Substitutions in a minibinder against the YjbR protein

Target, YjbR: MVTAEDVREIATSLPRTVERLVRDRVKFNVGRIVYATLSRDERTMGCGFPKEERDAVIDAEPGKFAMPGVGDQRYHWIHVDLAAIDKDELRELVTDAWRMCTPKTVVREYDARPASPSR

Starting minibinder, 92 residues: DDLEEEYADFMDEIFNGFEKTLKENKDKFSKEQLKEMRKRQDQAEDKVQKVAIKLNRDDDPSEAEVRREMDEAMEKLRKSTREILEEFLSQQ

Structure prediction before any mutation:
């Protein structure tokens, strides 16, 4: 069980993420790509997710995952019920969506970060 | 930055036009033909999405470079969509 504030917290911790409010919906961008959104009622997160794996995860866990609207199904995108997942699952979903669209050098630097920096 | 929204609108226009054509001509196509047409359209649209993602993942492309690559990808998609529709309609 996670909230829109958990999404906001995780997404804004990722490099290059910009939070935008567009037509009363919160969107999280890297550069020109939106990788996560919140529904207007903030109960559903949309995020980047490979189409090749999408049907399988929906079939396995239909309480957590759903198809996006018909017009969005052609994109690498999935809908997530925030009430149905935990924070570890949310972090994985948001971070993977971010990786799909973020410059390779930024992703490599982020993934290589130690827990305790020694500079 | 509205560039992403501009190209998303173009993609929506192409997809909606494609689906409108299929619905207006649904009696002319078998279920198998409709499935194949939608599969081919999805593959063509996926190529545009791959270009957009690649450009977003490359370091520091200029706006002019992004626009050139995206315009080229969109033109290829428009051509592919037209070819799909013409191929199946001409079989009537």
């Amino acid at each position: 069980m996670v909230t829109a504030e958990d999404v906001r917290e995780i997404a804004t911790s990722l490099p290059r993420t910009v939070e935008r409010l567009v037509r009363d919906r919160v969107k999280f961008n890297v550069g020109r790509i939106v990788y996560a959104t919140l529904s207007r009622d903030e109960r559903t997160m949309g995020c980047g997710f490979p189409k090749e794996e999408r049907d399988a995860v929906i079939d396995a866990e239909p309480g957590k995952f759903a198809m996006p609207g018909v017009g969005d199904q052609r994109y690498h995108w999935i809908h997530v019920d925030l009430a149905a997942i935990d924070k570890d699952e949310l972090r994985e979903l948001v971070t993977d969506a971010w990786r799909m669209c973020t410059p390779k050098t930024v992703v490599r630097e982020y993934d290589a970060r130690p827990a305790s920096p020694s500079r | 930055d509205d560039l992403e929204e501009e190209y998303a609108d173009f993609m929506d226009e192409i997809f909606n036009g494609f689906e409108k054509t299929l619905k207006e001509n649904k009696d002319k196509f078998s279920k198998e033909q409709l499935k194949e047409m939608r599969k081919r359209q999805d593959q063509a649209e996926d190529k545009v999405q791959k270009v957009a993602i690649k450009l977003n993942r490359d370091d520091d492309p200029s706006e002019a470079e992004v626009r050139r690559e995206m315009d080229e990808a969109m033109e290829k998609l428009r051509k592919s969509t037209r070819e799909i529709l013409e191929e199946f309609l001409s079989q009537q």

The site on YjbR includes the stretch from K27 to V34, a patch around R74 and Y75, and the segment from R99 to V106. All structures and outcomes here are computed, and none is measured. Each step makes substitutions in the template, the best binder so far.

Step 1. The starting design has no reliable pose, so the contacts of binder E45, in helix 2, are unknown. What does E45F do to binding?

Result: It strengthens predicted binding and enters the template. F45 rests against target R74 and Y75, whose flat side chains probably suit an aromatic ring.

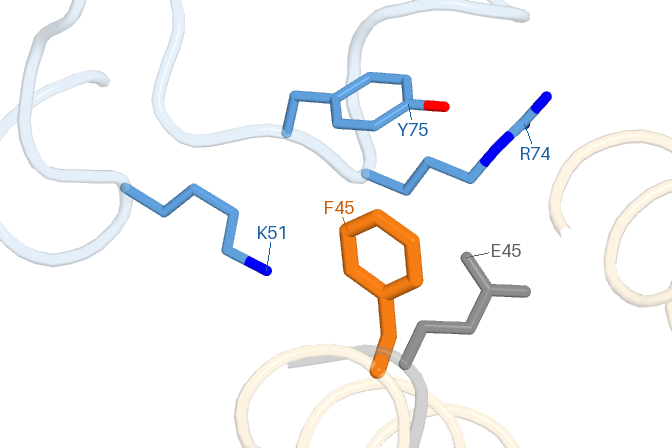
E45F with target K51, R74 and Y75, showing the old side chain in gray, the new in orange and target residues in blue. These views use one predicted model apiece and draw its polar contacts as dashes; the discussion ignores those that don't recur across predictions.

Step 2. Binder E5 grazes target R23, F45 meets R74 and Y75, and N56 touches I33 while hydrogen-bonding to the backbone of V30, R32 and C101. Assume E5W+F45V+N56L is introduced. Is binding predicted to drop?

Result: Yes, sharply, and the template stays. No reliable pose remains. Leucine cannot make asparagine's side-chain hydrogen bonds and valine lacks a ring, but any of the substitutions could be responsible.

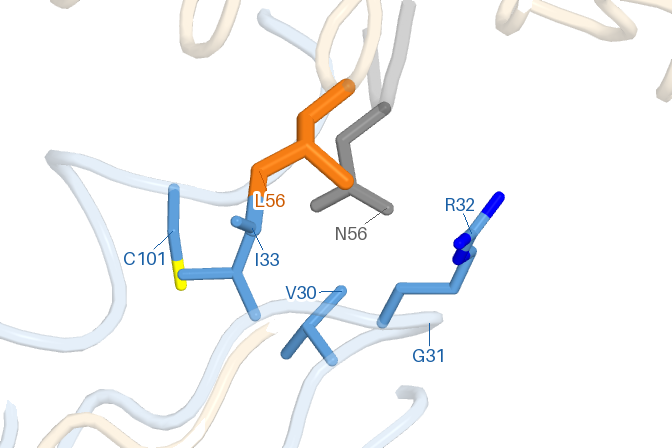
N56L with target V30, R32, I33 and C101.

Step 3. In binder helix 2, Q49 touches target H76, while R57 hydrogen-bonds to the R99 and M100 backbone and contacts T102 and P103. Does Q49L+R57K improve binding?

Result: Yes, in the prediction, and both are kept. L49 meets target Y75, while K57 bonds to the R99 and T102 backbone and touches C101 and K104. Nonpolar contact with Y75 may help, though neither substitution is isolated.

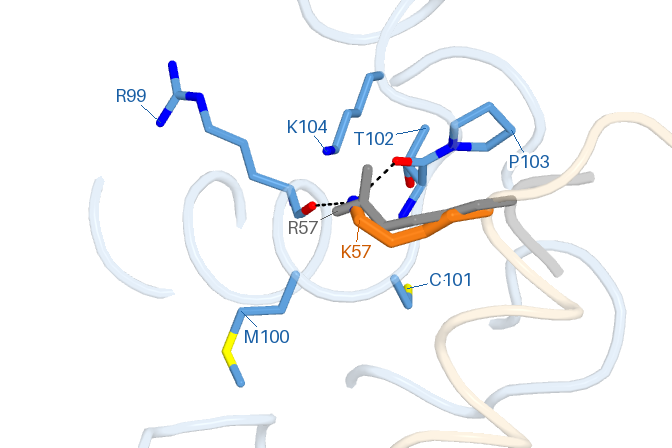
R57K with target R99 through K104.

Step 4. Binder P61 sits in a loop without lasting target contact. What does P61L do to affinity?

Result: It raises predicted affinity and is kept. L61 makes no lasting contact either, so the effect may be indirect, through loop flexibility. Binder E5, K57 and D59 gain contact with target V22, T102 and P103 respectively, while M11 leaves Y75 and D42 loses its salt bridge to K51.

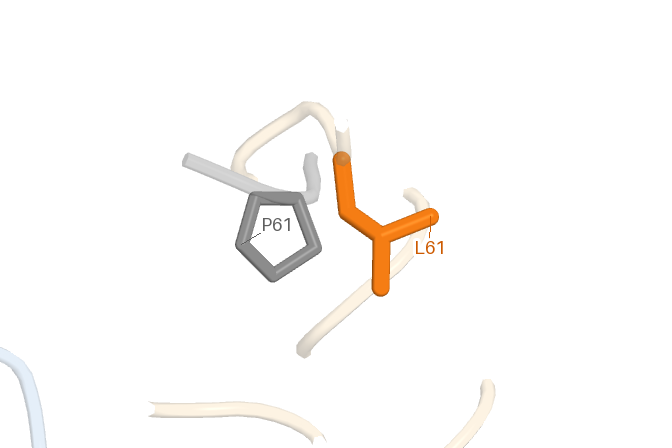
P61L, with no target residue close enough to draw.

Step 5. Binder D9, in helix 1, forms a salt bridge with target R23. What is the predicted binding consequence of D9E?

Result: None. E9 keeps the charge and the bridge, so the extra length seems unimportant. The template stays.

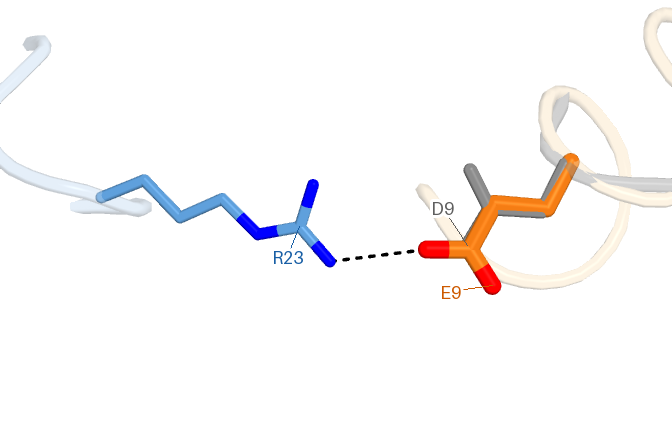
D9E with target R23.

Step 6. D9N removes the binder charge that pairs with target R23. What does it do to binding?

Result: Nothing notable; predicted binding holds steady, and D9 stays. The bridge disappears, as do binder E5's contacts with target V22 and K27 and K57's hydrogen bond to T102. The R23 pairing appears dispensable.

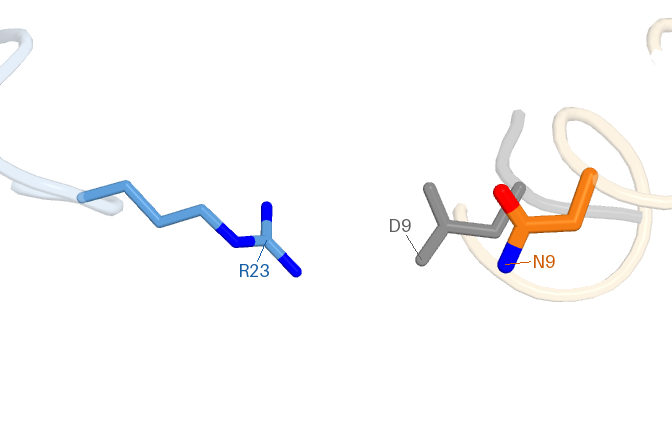
D9N with target R23.

Step 7. Binder K57 hydrogen-bonds to the target backbone at R99 and T102 and lies against C101, T102 and K104. With K57A, is binding predicted to drop?

Result: Yes, steeply, so K57 stays. A57 touches target P103 and the pose shifts. Binder D42 regains target K51, but E5 loses V22 and D59 loses P103. Alanine is probably too short to hold this segment.

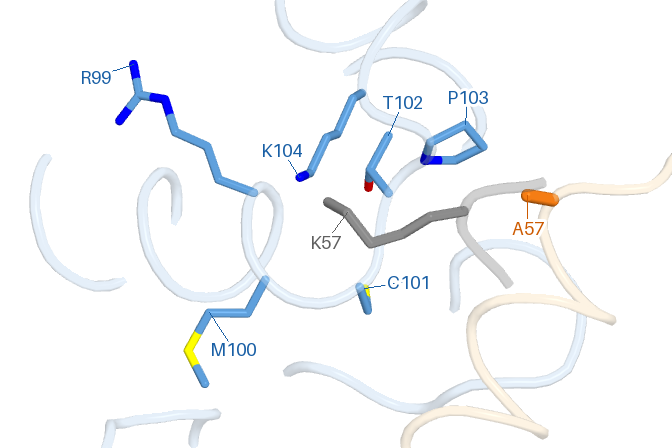
K57A with target R99 through K104.

Step 8. Binder F15, in helix 1, leans on target R74, while Y7 and Q91 have no lasting target contact. Does Y7F+F15Y+Q91R improve binding?

Result: Yes, as modelled, and all three are kept. Y15 touches target G71 and R74, while F7 and R91 remain unengaged. Binder M11 gains a backbone hydrogen bond to target R74, D42 pairs with K51, and K57 reaches M100; E5 loses V22 and K27, and F45 loses Y75. Tyrosine's added reach may help, but the credit cannot be divided.

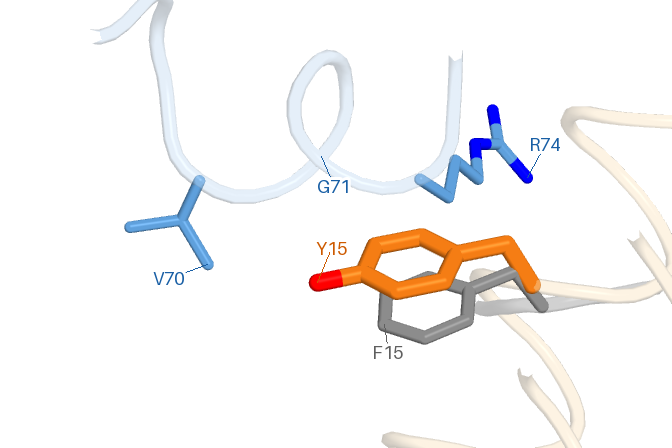
F15Y with target V70, G71 and R74.

Step 9. Binder V66, in helix 3, rests against target R32. What does V66Q do to affinity?

Result: It leaves predicted affinity about unchanged, and V66 stays. Q66 hydrogen-bonds to R32, which also gains a salt bridge from binder E63. Polar contacts seem to replace packing at no net gain.

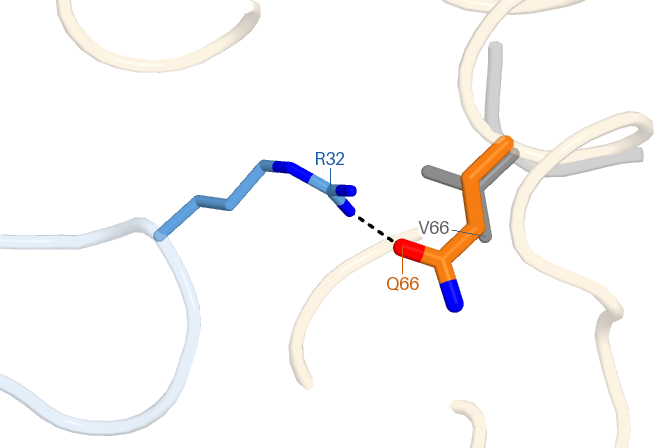
V66Q with target R32.

Step 10. Binder Y15 contacts target G71 and R74. Which word describes the predicted binding consequence of Y15W?

Result: None. W15 also reaches target V70, but the larger ring apparently adds little. The template stays.

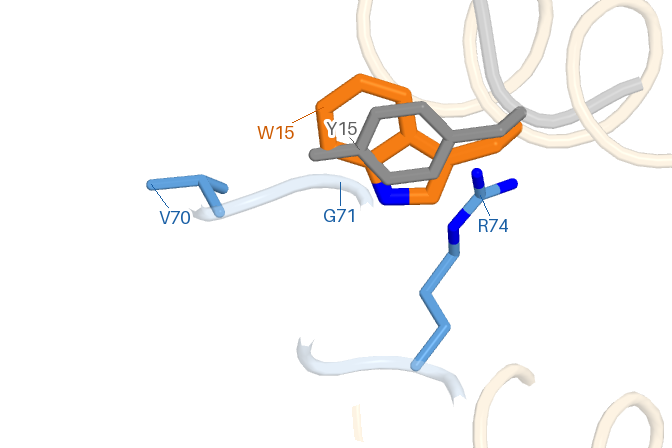
Y15W with target V70, G71 and R74.

Step 11. Binder F45 lies against target R74. What does F45W do to binding?

Result: Predicted binding holds steady, and F45 stays. W45 touches target R74 and Y75 and hydrogen-bonds to the R74 backbone. Binder D42 loses its bridge to target K51, perhaps offsetting those gains.

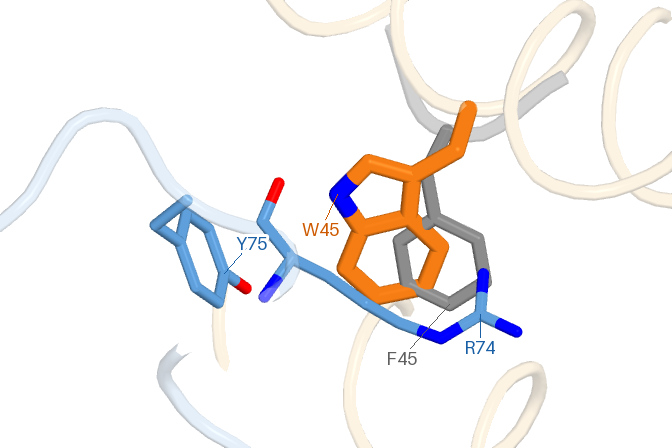
F45W with target R74 and Y75.

Step 12. Binder E4, in helix 1, pairs with target R20, hydrogen-bonds to N29 and touches R32. Binder Y15 and F45 both meet target R74, and Y15 also meets G71. Assume E4G+Y15N+F45Y is introduced. Is binding predicted to drop?

Result: Yes, greatly, and the template stays. G4 only brushes target R32, N15 hydrogen-bonds to R74 and the G71 backbone, and Y45 still meets R74. Binder M11 and D12 lose their bonds to target R74, D42 loses K51, and D12 approaches the like-charged D72. New bridges from binder D2 and D9 to target R20 and R23 do not compensate. Glycine may cost both contacts and helix stability, but its share is unknown.

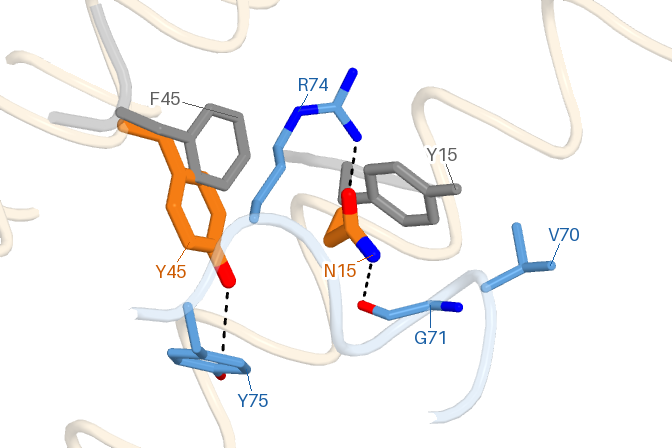
Y15N+F45Y with target V70, G71, R74 and Y75.

Step 13. Binder D1, at the chain's tip, forms a salt bridge with target R20, and Y15 touches G71 and R74. Does D1S+Y15F improve binding?

Result: No, it is predicted to be roughly neutral, and the template stays. S1 scarcely reaches R20, F15 keeps tyrosine's contacts, and binder K57 loses target M100. Neither the terminal bridge nor the tyrosine hydroxyl seems essential.

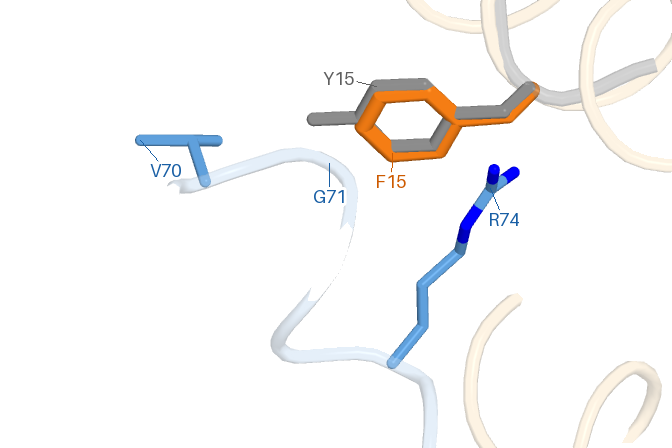
Y15F with target V70, G71 and R74.

Step 14. Binder D12, in helix 1, forms a salt bridge with target R74, which Y15 touches along with G71. What does D12Q+Y15E do to affinity?

Result: It leaves predicted affinity about level, and the template stays. Q12 disengages and binder M11 loses its hydrogen bond, but E15 and E19 pair with target R74, and binder R38 and Q41 also contact it. These replacements probably compensate.

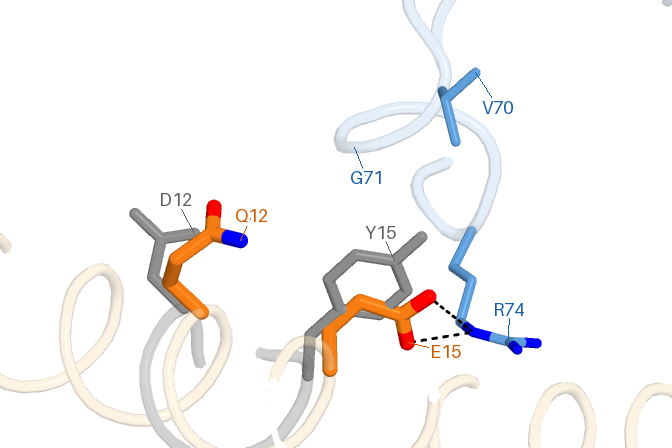
D12Q+Y15E with target V70, G71 and R74.

Step 15. Binder L49 sits against target Y75. What is the predicted binding consequence of L49I?

Result: Improvement. I49 enters the template and still touches Y75. Its branching may fit better, though the contacts do not explain the gain.

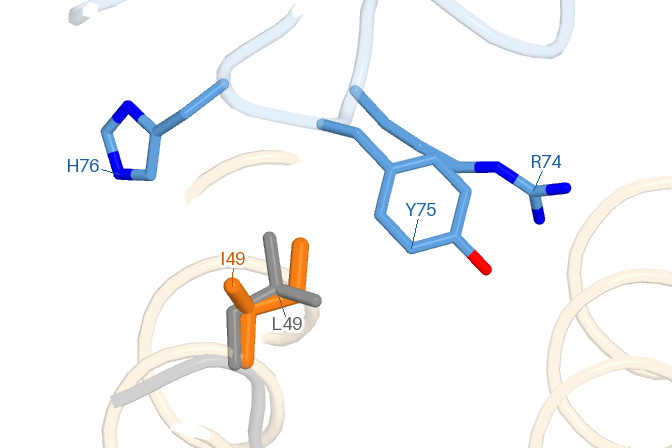
L49I with target R74, Y75 and H76.

Step 16. Binder D12 pairs with target R74, K57 lies along M100, C101 and T102, and loop residue D59 pairs with R16 and touches P103. What does D12Y+K57H+D59E do to binding?

Result: It greatly weakens predicted binding, leaving no reliable pose, and the template stays. Losing lysine is a plausible cause given K57A, but the other substitutions may contribute.

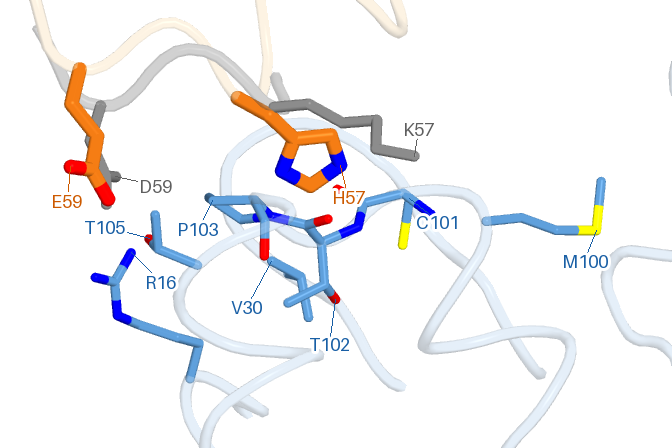
K57H+D59E laid onto the earlier design's pose, with target R16, V30, M100 through P103, and T105.

The best design comes from step 15. It carries Y7F+F15Y+E45F+Q49I+R57K+P61L+Q91R relative to the start and is predicted to bind far better, with a confidently modelled interface.

Final sequence: DDLEEEFADFMDEIYNGFEKTLKENKDKFSKEQLKEMRKRQDQAFDKVIKVAIKLNKDDDLSEAEVRREMDEAMEKLRKSTREILEEFLSRQ

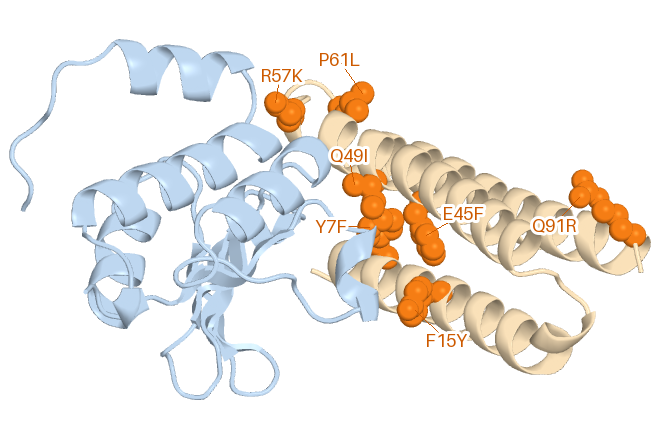
The final complex, with the target pale blue, the binder pale orange and side chains that differ from the start as orange spheres.

The predictions favor a binder whose helix 2 covers target R74 and Y75 with an aromatic residue at 45 (phenylalanine or tryptophan) and a nonpolar one at 49 (isoleucine over leucine). They favor a long side chain, here lysine, at 57 against target M100 through T102, and leucine over proline at loop position 61.

Binder N56, which hydrogen-bonds to target backbone, and the acidic E4 and D59, which pair with target K27 and R16 in the final model, look worth keeping, although each is changed only in combination. Binder position 15 accepts various rings beside target R74, or glutamate together with D12Q, and positions 1, 9 and 66 tolerate the changes tried. The predictions disfavor shortening K57 to alanine or replacing several of the main interface residues together, and added contacts alone do not ensure better predicted binding.